# A nanobody against a Vibrio OsmC-like protein

The target is an OsmC-like protein from Vibrio, possibly a single domain of it: MSVSVKWQQGHQFKVTTGNQQDLAVDTDDQTAPCATDVLLSALGTSCTNEVIAQLNNHGVELVAVQAQLTYTLTEAQPRLFDSINLHYIIKGTGMTEVLVTRVLSSAIHECSHVSLMLTPAVNLTYSYHVVKLAA

The starting nanobody, numbered sequentially like the target: QVQLVESGGGLVQAGGSLRLSCAASGYTFSTGVFGWFRQAPGKEREGVAAMNLGINKILYADSVKGRFTISRDKGKNTVYLQMDSLKPEDTATYYCAADEITPRGLYIEHWGQGTQVTVSS

Every structure and outcome here comes from computational prediction, and none has been measured in an experiment.

## CDR3 and the surface around target Lys91

The first variant mutates binder Phe34 to Met in CDR1 and Leu106 to Arg in CDR3, and it outperforms the starting design in silico. Neither position touches the target steadily, before or after. New contacts appear elsewhere: binder Val33 packs against target Lys91, binder Asp62 meets target Ala135, and binder Lys65 forms a salt bridge with target Glu61. The benefit may therefore be indirect. This variant becomes the working design.

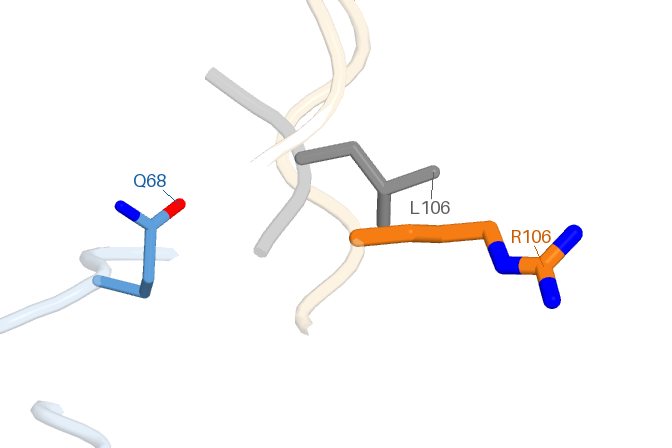
Binder Leu106 to Arg near target Gln68, with the old side chain in gray, the new one in orange and target residues in blue. Each close-up shows one of several predicted models, with close polar atoms joined by dashes; a bond that most other predictions lack is treated as absent in the text.

Combining Lys57 to Ile and Leu59 to Trp in CDR2 with Asp99 to Tyr and Tyr107 to Glu in CDR3 is predicted to destabilize the complex severely. No reliable binding mode emerges. In the working design, binder Leu59 nestles among target Glu61, Leu62, Val63, Gly92 and Leu133, where tryptophan may be too large. The variant also replaces both side chains that make polar contacts with target Lys91, so the cause is ambiguous. It is set aside.

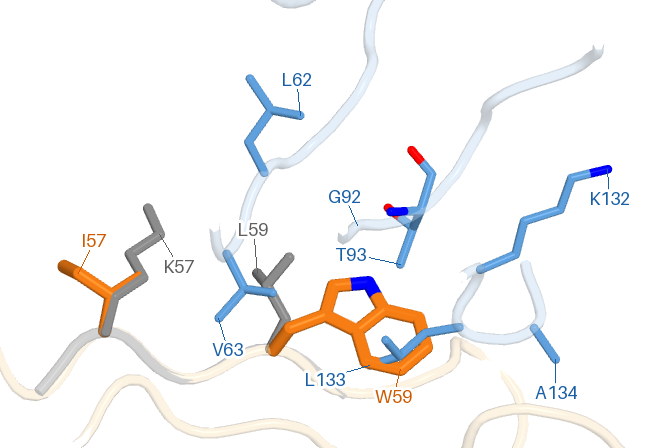
Binder Leu59 to Trp and Lys57 to Ile, overlaid on the earlier pose near target Val63, Gly92 and Leu133.

Next, CDR3 takes Asp99 to Phe, Pro103 to Arg and Tyr107 to Asp, and the variant is predicted to bind better. The salt bridge to target Lys91 passes from binder position 99 to Asp107, while Phe99 lies against target Lys91, Val131 and Leu133. Lysine has a long hydrocarbon stem and a charged tip, so a ring and a carboxylate can plausibly share it. Binder Arg103 only grazes target Gln68, and a framework hydrogen bond to target Ala134 is lost. All three mutations enter the working design.

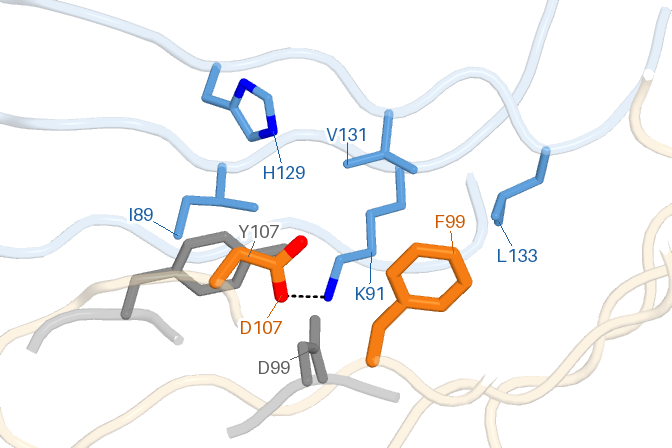
Binder Tyr107 to Asp and Asp99 to Phe, with target Ile89, Lys91, Val131 and Leu133.

At the CDR3 tip, Arg104 to Gly with Gly105 to Leu is strongly disfavored by the calculation. Binder Leu105 settles against target Gln68, but the old glycine's light contacts with target His87 and Ile89 disappear, and position 104 loses touch. The loop may fit the leucine poorly in this setting, and the pair is not kept.

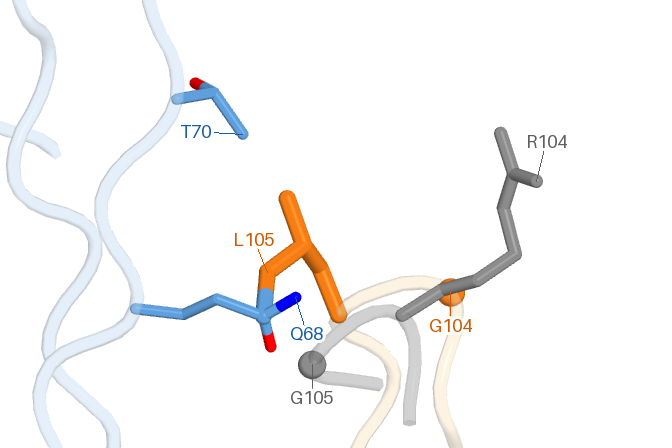
Binder Gly105 to Leu and Arg104 to Gly, near target Gln68 and Thr70.

## CDR2, CDR3 and the patch around target Val63 and Leu133

With Lys57 to Pro and Leu59 to Asn, the variant underperforms badly in silico. Its position on the target becomes uncertain. Binder Lys57 normally rests on target Val63, and Leu59 now reaches target Thr93 and Ala134 as well as Val63 and Leu133. Asparagine is a polar substitute for that largely nonpolar packing, and proline may distort the backbone. The working design stands.

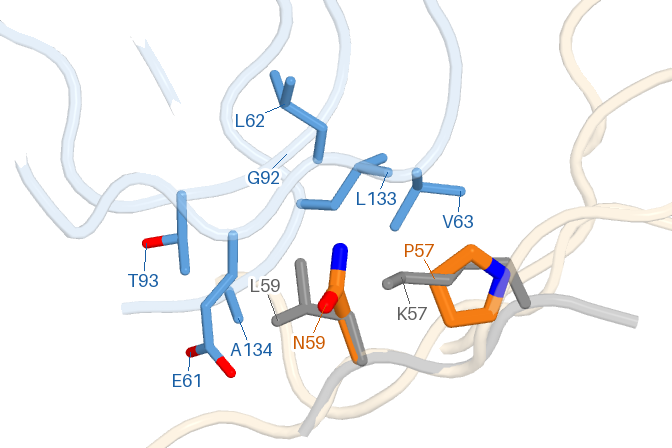
Binder Leu59 to Asn and Lys57 to Pro, overlaid on the earlier pose near target Val63, Thr93 and Leu133.

Phe29 to Leu, Phe99 to Asp and Arg104 to Gly together are expected to hurt greatly. The prediction finds no dependable pose, and the variant is dropped. Of the residues replaced, only binder Phe99 packs firmly on the target. Aspartate served at 99 earlier, but now it joins binder Asp107, so the loop may crowd negative charge near target Lys91 while uncovering target Val131 and Leu133.

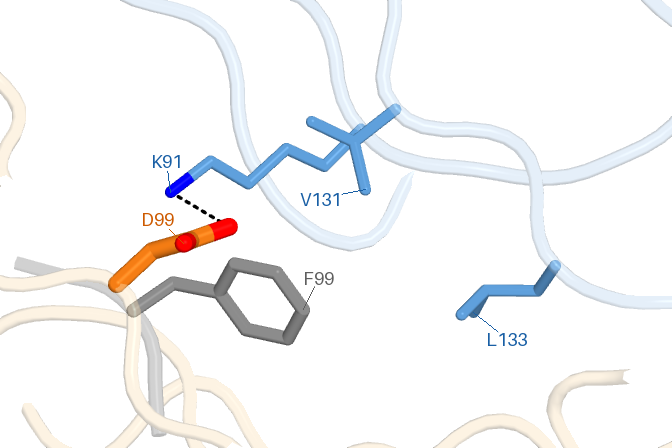
Binder Phe99 to Asp, with target Lys91, Val131 and Leu133.

A variant carrying Lys57 to Tyr, Arg103 to Gln and Arg106 to Gln is predicted to bind much worse. Binder Tyr57 still packs against target Val63. Position 103 loses a faint contact with target Gln68, and position 106 trades a faint one with target Ile89 for another with Gln68. Three positive charges go, but these small contact changes do not explain so large a loss. Nothing is carried forward.

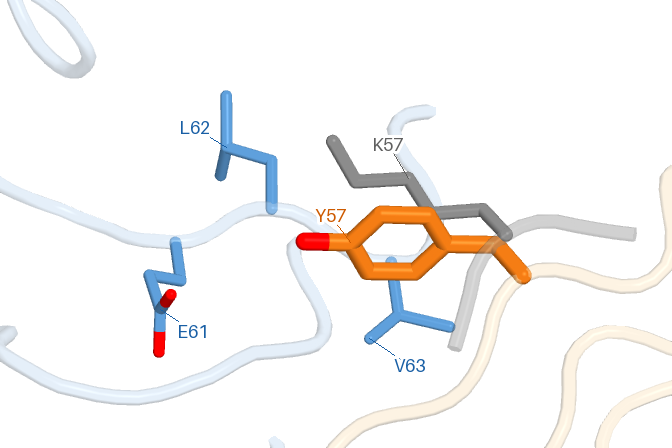
Binder Lys57 to Tyr, beside target Glu61, Leu62 and Val63.

The calculation heavily disfavors Phe99 to Glu paired with Ile101 to Tyr. Binder Glu99 forms a salt bridge with target Lys91 but gives up the ring's packing on target Val131 and Leu133. Binder Tyr101 loses the isoleucine's contacts with target Gln66 and Ile89. Binder Gly105 gains backbone hydrogen bonds to target Gln66 and Gln68, yet the polar gains apparently cannot repay the lost packing. The working design is unchanged.

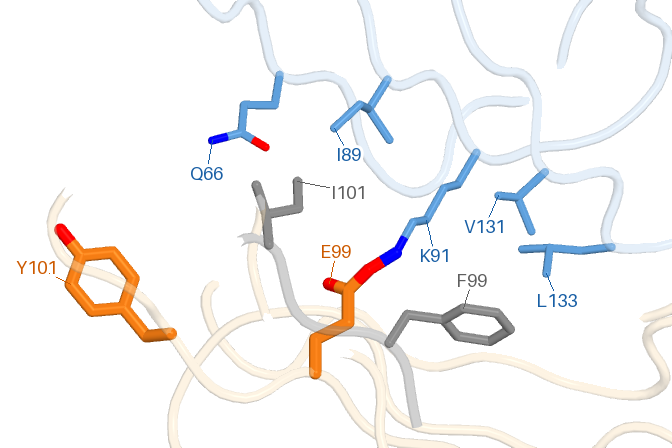
Binder Phe99 to Glu and Ile101 to Tyr, with target Gln66, Ile89, Lys91 and Leu133.

In CDR2, Ala50 to Val, Asn52 to Gly, Ile55 to Pro and Leu59 to Phe are predicted to destabilize the complex greatly. No trustworthy pose remains. Glycine cannot make the side-chain hydrogen bond from binder Asn52 to the backbone of target Val63. Binder positions 50 and 59 both lean on target Leu133, and enlarging them may overfill that space. The set is discarded.

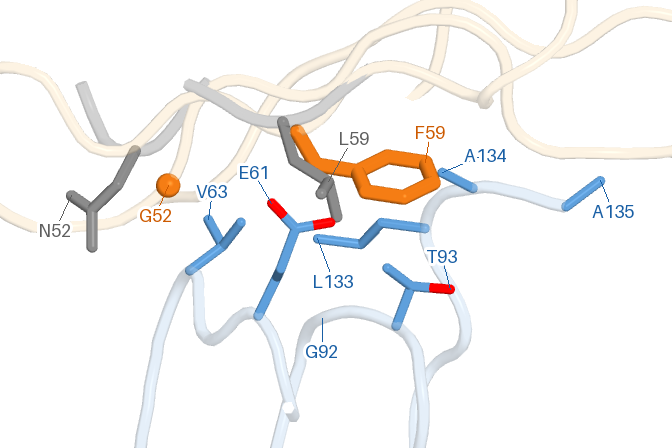
Binder Leu59 to Phe and Asn52 to Gly, overlaid on the earlier pose near target Val63, Gly92 and Leu133.

Phe99 to Asp, Arg103 to Leu and Arg104 to Gly make a variant that underperforms by a wide margin in silico. It cannot be placed with confidence and is not kept. Both binder arginines only brush target Gln68, so losing the ring over target Val131 and Leu133 is again the likeliest cause, though the loop's more negative charge could contribute.

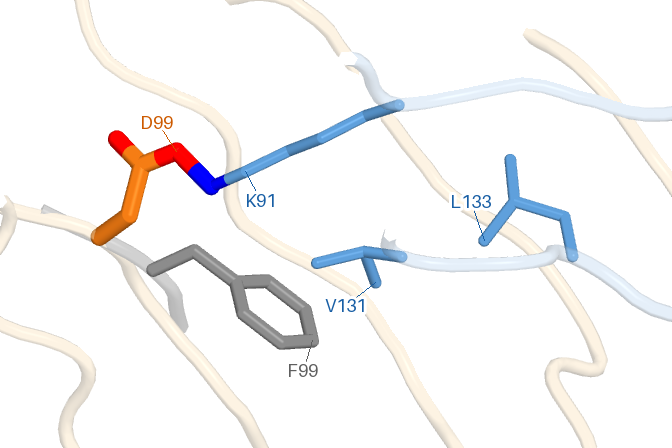
Binder Phe99 to Asp, shown against target Lys91, Val131 and Leu133.

Mutating Val33 to Gly, Leu59 to Phe and Phe99 to Arg is expected to hurt severely. The binding mode is again unresolved. All three original binder residues pack on target Leu133, so this patch is disturbed from CDR1, CDR2 and CDR3 at once. Arginine at 99 might also repel target Lys91. The working design stays.

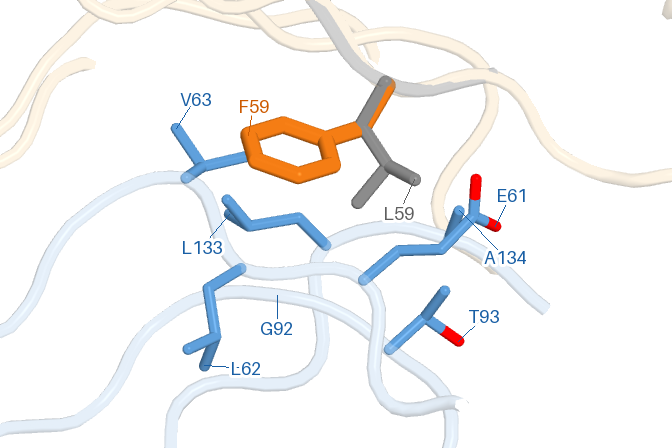
Binder Leu59 to Phe, overlaid on the earlier pose near target Val63, Gly92 and Leu133.

## The CDR3 tip and target His87

Met34 to Val, Ile101 to Gln, Arg104 to Gly and Gly105 to Leu are together predicted to stabilize the complex. Binder Leu105 now packs against target His87 and hydrogen-bonds to it through the backbone. Binder Thr102 gains a backbone hydrogen bond to target Gln66, and binder Arg106 rests on target His129. Binder Gln101 only skims target Gln66, and Val34 has no steady contact.

The same mutations at 104 and 105 were strongly disfavored alone, so their effect depends on Val34, Gln101 or both. Perhaps giving up the isoleucine's packing on target Gln66 and Ile89 lets the loop settle differently. This is the new working design.

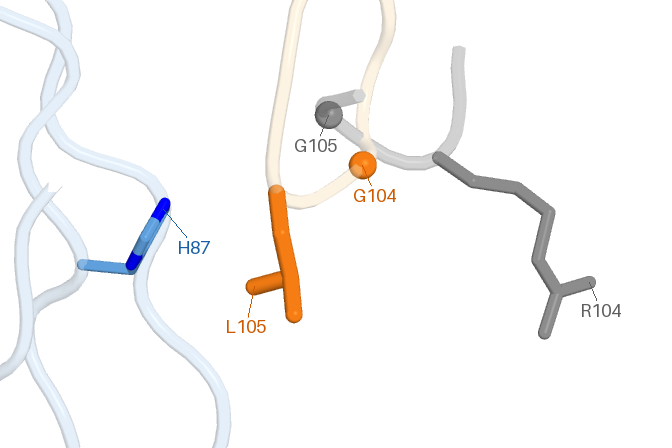
Binder Gly105 to Leu and Arg104 to Gly at target His87, with the old binder overlaid on the new pose.

A variant with Arg103 to Gln, Leu105 to Glu, Arg106 to Asn and Asp107 to Glu is predicted to bind worse. Binder Gln103 hydrogen-bonds to target Gln68, Glu105 and Asn106 do so to target His87, and Glu107 keeps the salt bridge with target Lys91. However, position 106 leaves target His129, and binder Val33 comes away from target Val63 and Leu133. New hydrogen bonds may earn little when they only replace bonds to water. The mutations are not adopted.

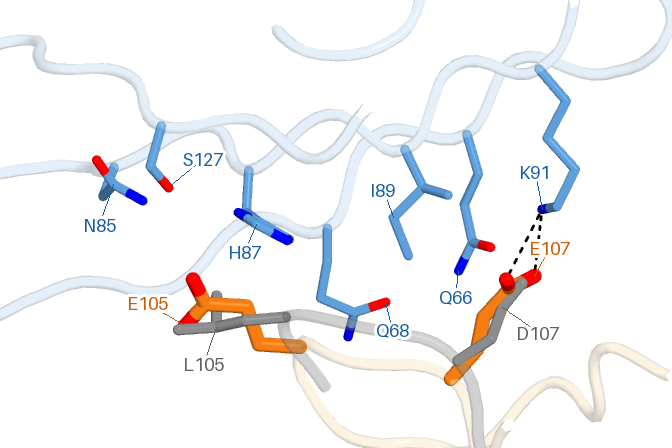
Binder Leu105 to Glu and Asp107 to Glu near target Gln68, His87 and Lys91, with the old binder overlaid on the new pose.

## CDR1 and the rim of the interface

Phe29 to Leu with Gly32 to Ser leaves predicted binding about the same. Neither CDR1 position contacts the target steadily in either form, which probably explains the tolerance. The working design is retained.

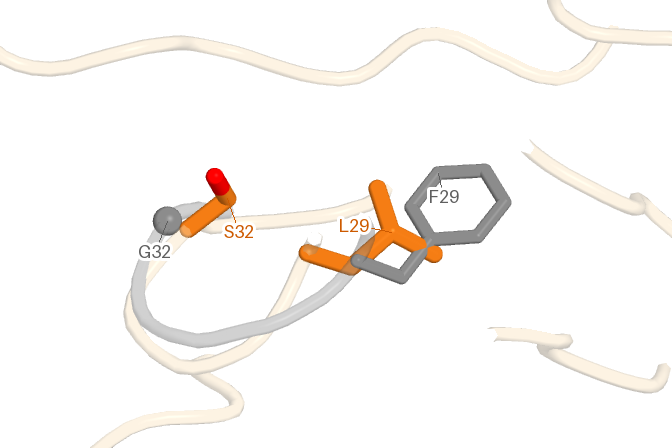
Binder Phe29 to Leu and Gly32 to Ser, with no target residue close enough to draw.

Lys57 to Tyr, Phe99 to Leu, Leu105 to Gln and Arg106 to Tyr are strongly disfavored by the calculation. No credible pose is found, and the variant is dropped. Leucine at 99 is still hydrophobic but may not span target Lys91, Val131 and Leu133 as the ring does. The side chains resting on target His87 and His129 change too, so no single mutation can be blamed.

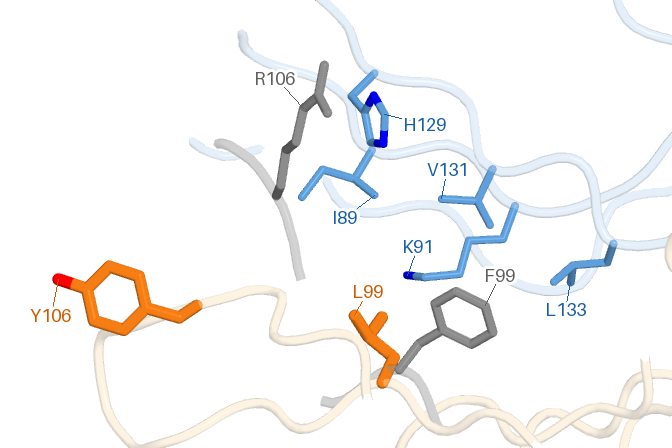
Binder Phe99 to Leu and Arg106 to Tyr, overlaid on the earlier pose near target Lys91, His129 and Val131.

Thr31 to Asn plus Gly32 to Ser makes little difference in silico. These CDR1 residues stay clear of the target before and after, and the pair is not taken up.

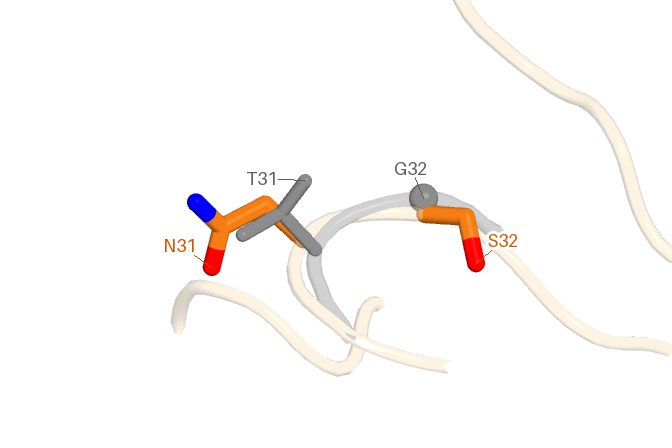
Binder Thr31 to Asn and Gly32 to Ser, with no target residue near enough to show.

Phe29 to Leu, Thr31 to Asn and Ile108 to Val are expected neither to help nor to hurt appreciably. None of these positions holds a target contact. Binder Arg106 gains a hydrogen bond to target His129 without evident benefit, and the working design remains.

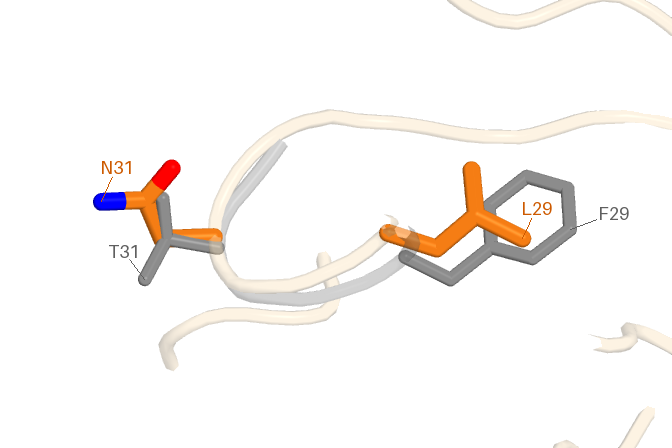
Binder Phe29 to Leu and Thr31 to Asn, with no target residue within drawing range.

## What the target wants from a binder

The best design overall carries Val34, Phe99, Gln101, Arg103, Gly104, Leu105, Arg106 and Asp107. It is predicted to bind far better than the starting nanobody, with a confidently modelled interface.

Its sequence: QVQLVESGGGLVQAGGSLRLSCAASGYTFSTGVVGWFRQAPGKEREGVAAMNLGINKILYADSVKGRFTISRDKGKNTVYLQMDSLKPEDTATYYCAAFEQTRGLRDIEHWGQGTQVTVSS

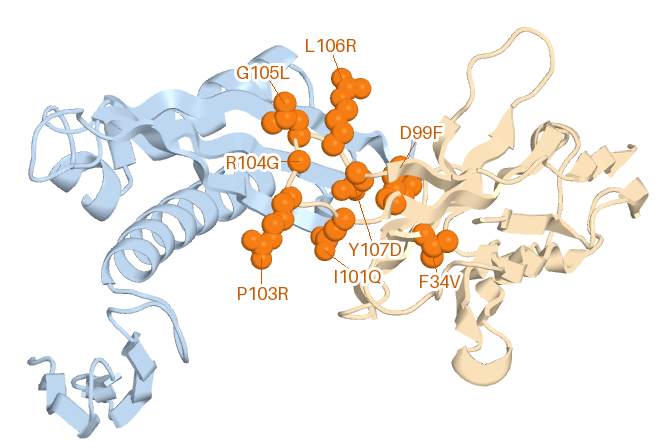
The final complex, with the target in pale blue, the binder in pale orange and side chains that differ from the start as orange spheres.

The predictions favor close nonpolar packing on target Val63, Val131 and Leu133, supplied by binder Val33, Ala50, Leu59 and Phe99. At target Lys91, they favor a ring at binder position 99 together with an acid at 107. Around that center, binder Asn52 bonds to the backbone of target Val63, framework Lys65 pairs with target Glu61, and framework Gly47 makes a backbone hydrogen bond with target Ala135. The CDR3 tip does best with Thr102 at target Gln66, Leu105 at target His87 and Arg106 at target His129, in a loop that also has Gln101 and Gly104.

Every variant that replaces binder Lys57, Leu59 or the established Phe99 is strongly disfavored, although each also carries other mutations. The calculations argue against a bulkier or polar residue at 59, a charge at 99 alongside Asp107, and trading nonpolar packing for extra polar contacts. Binder positions 29, 31, 32 and 108 accept the modest changes tried, with no predicted gain.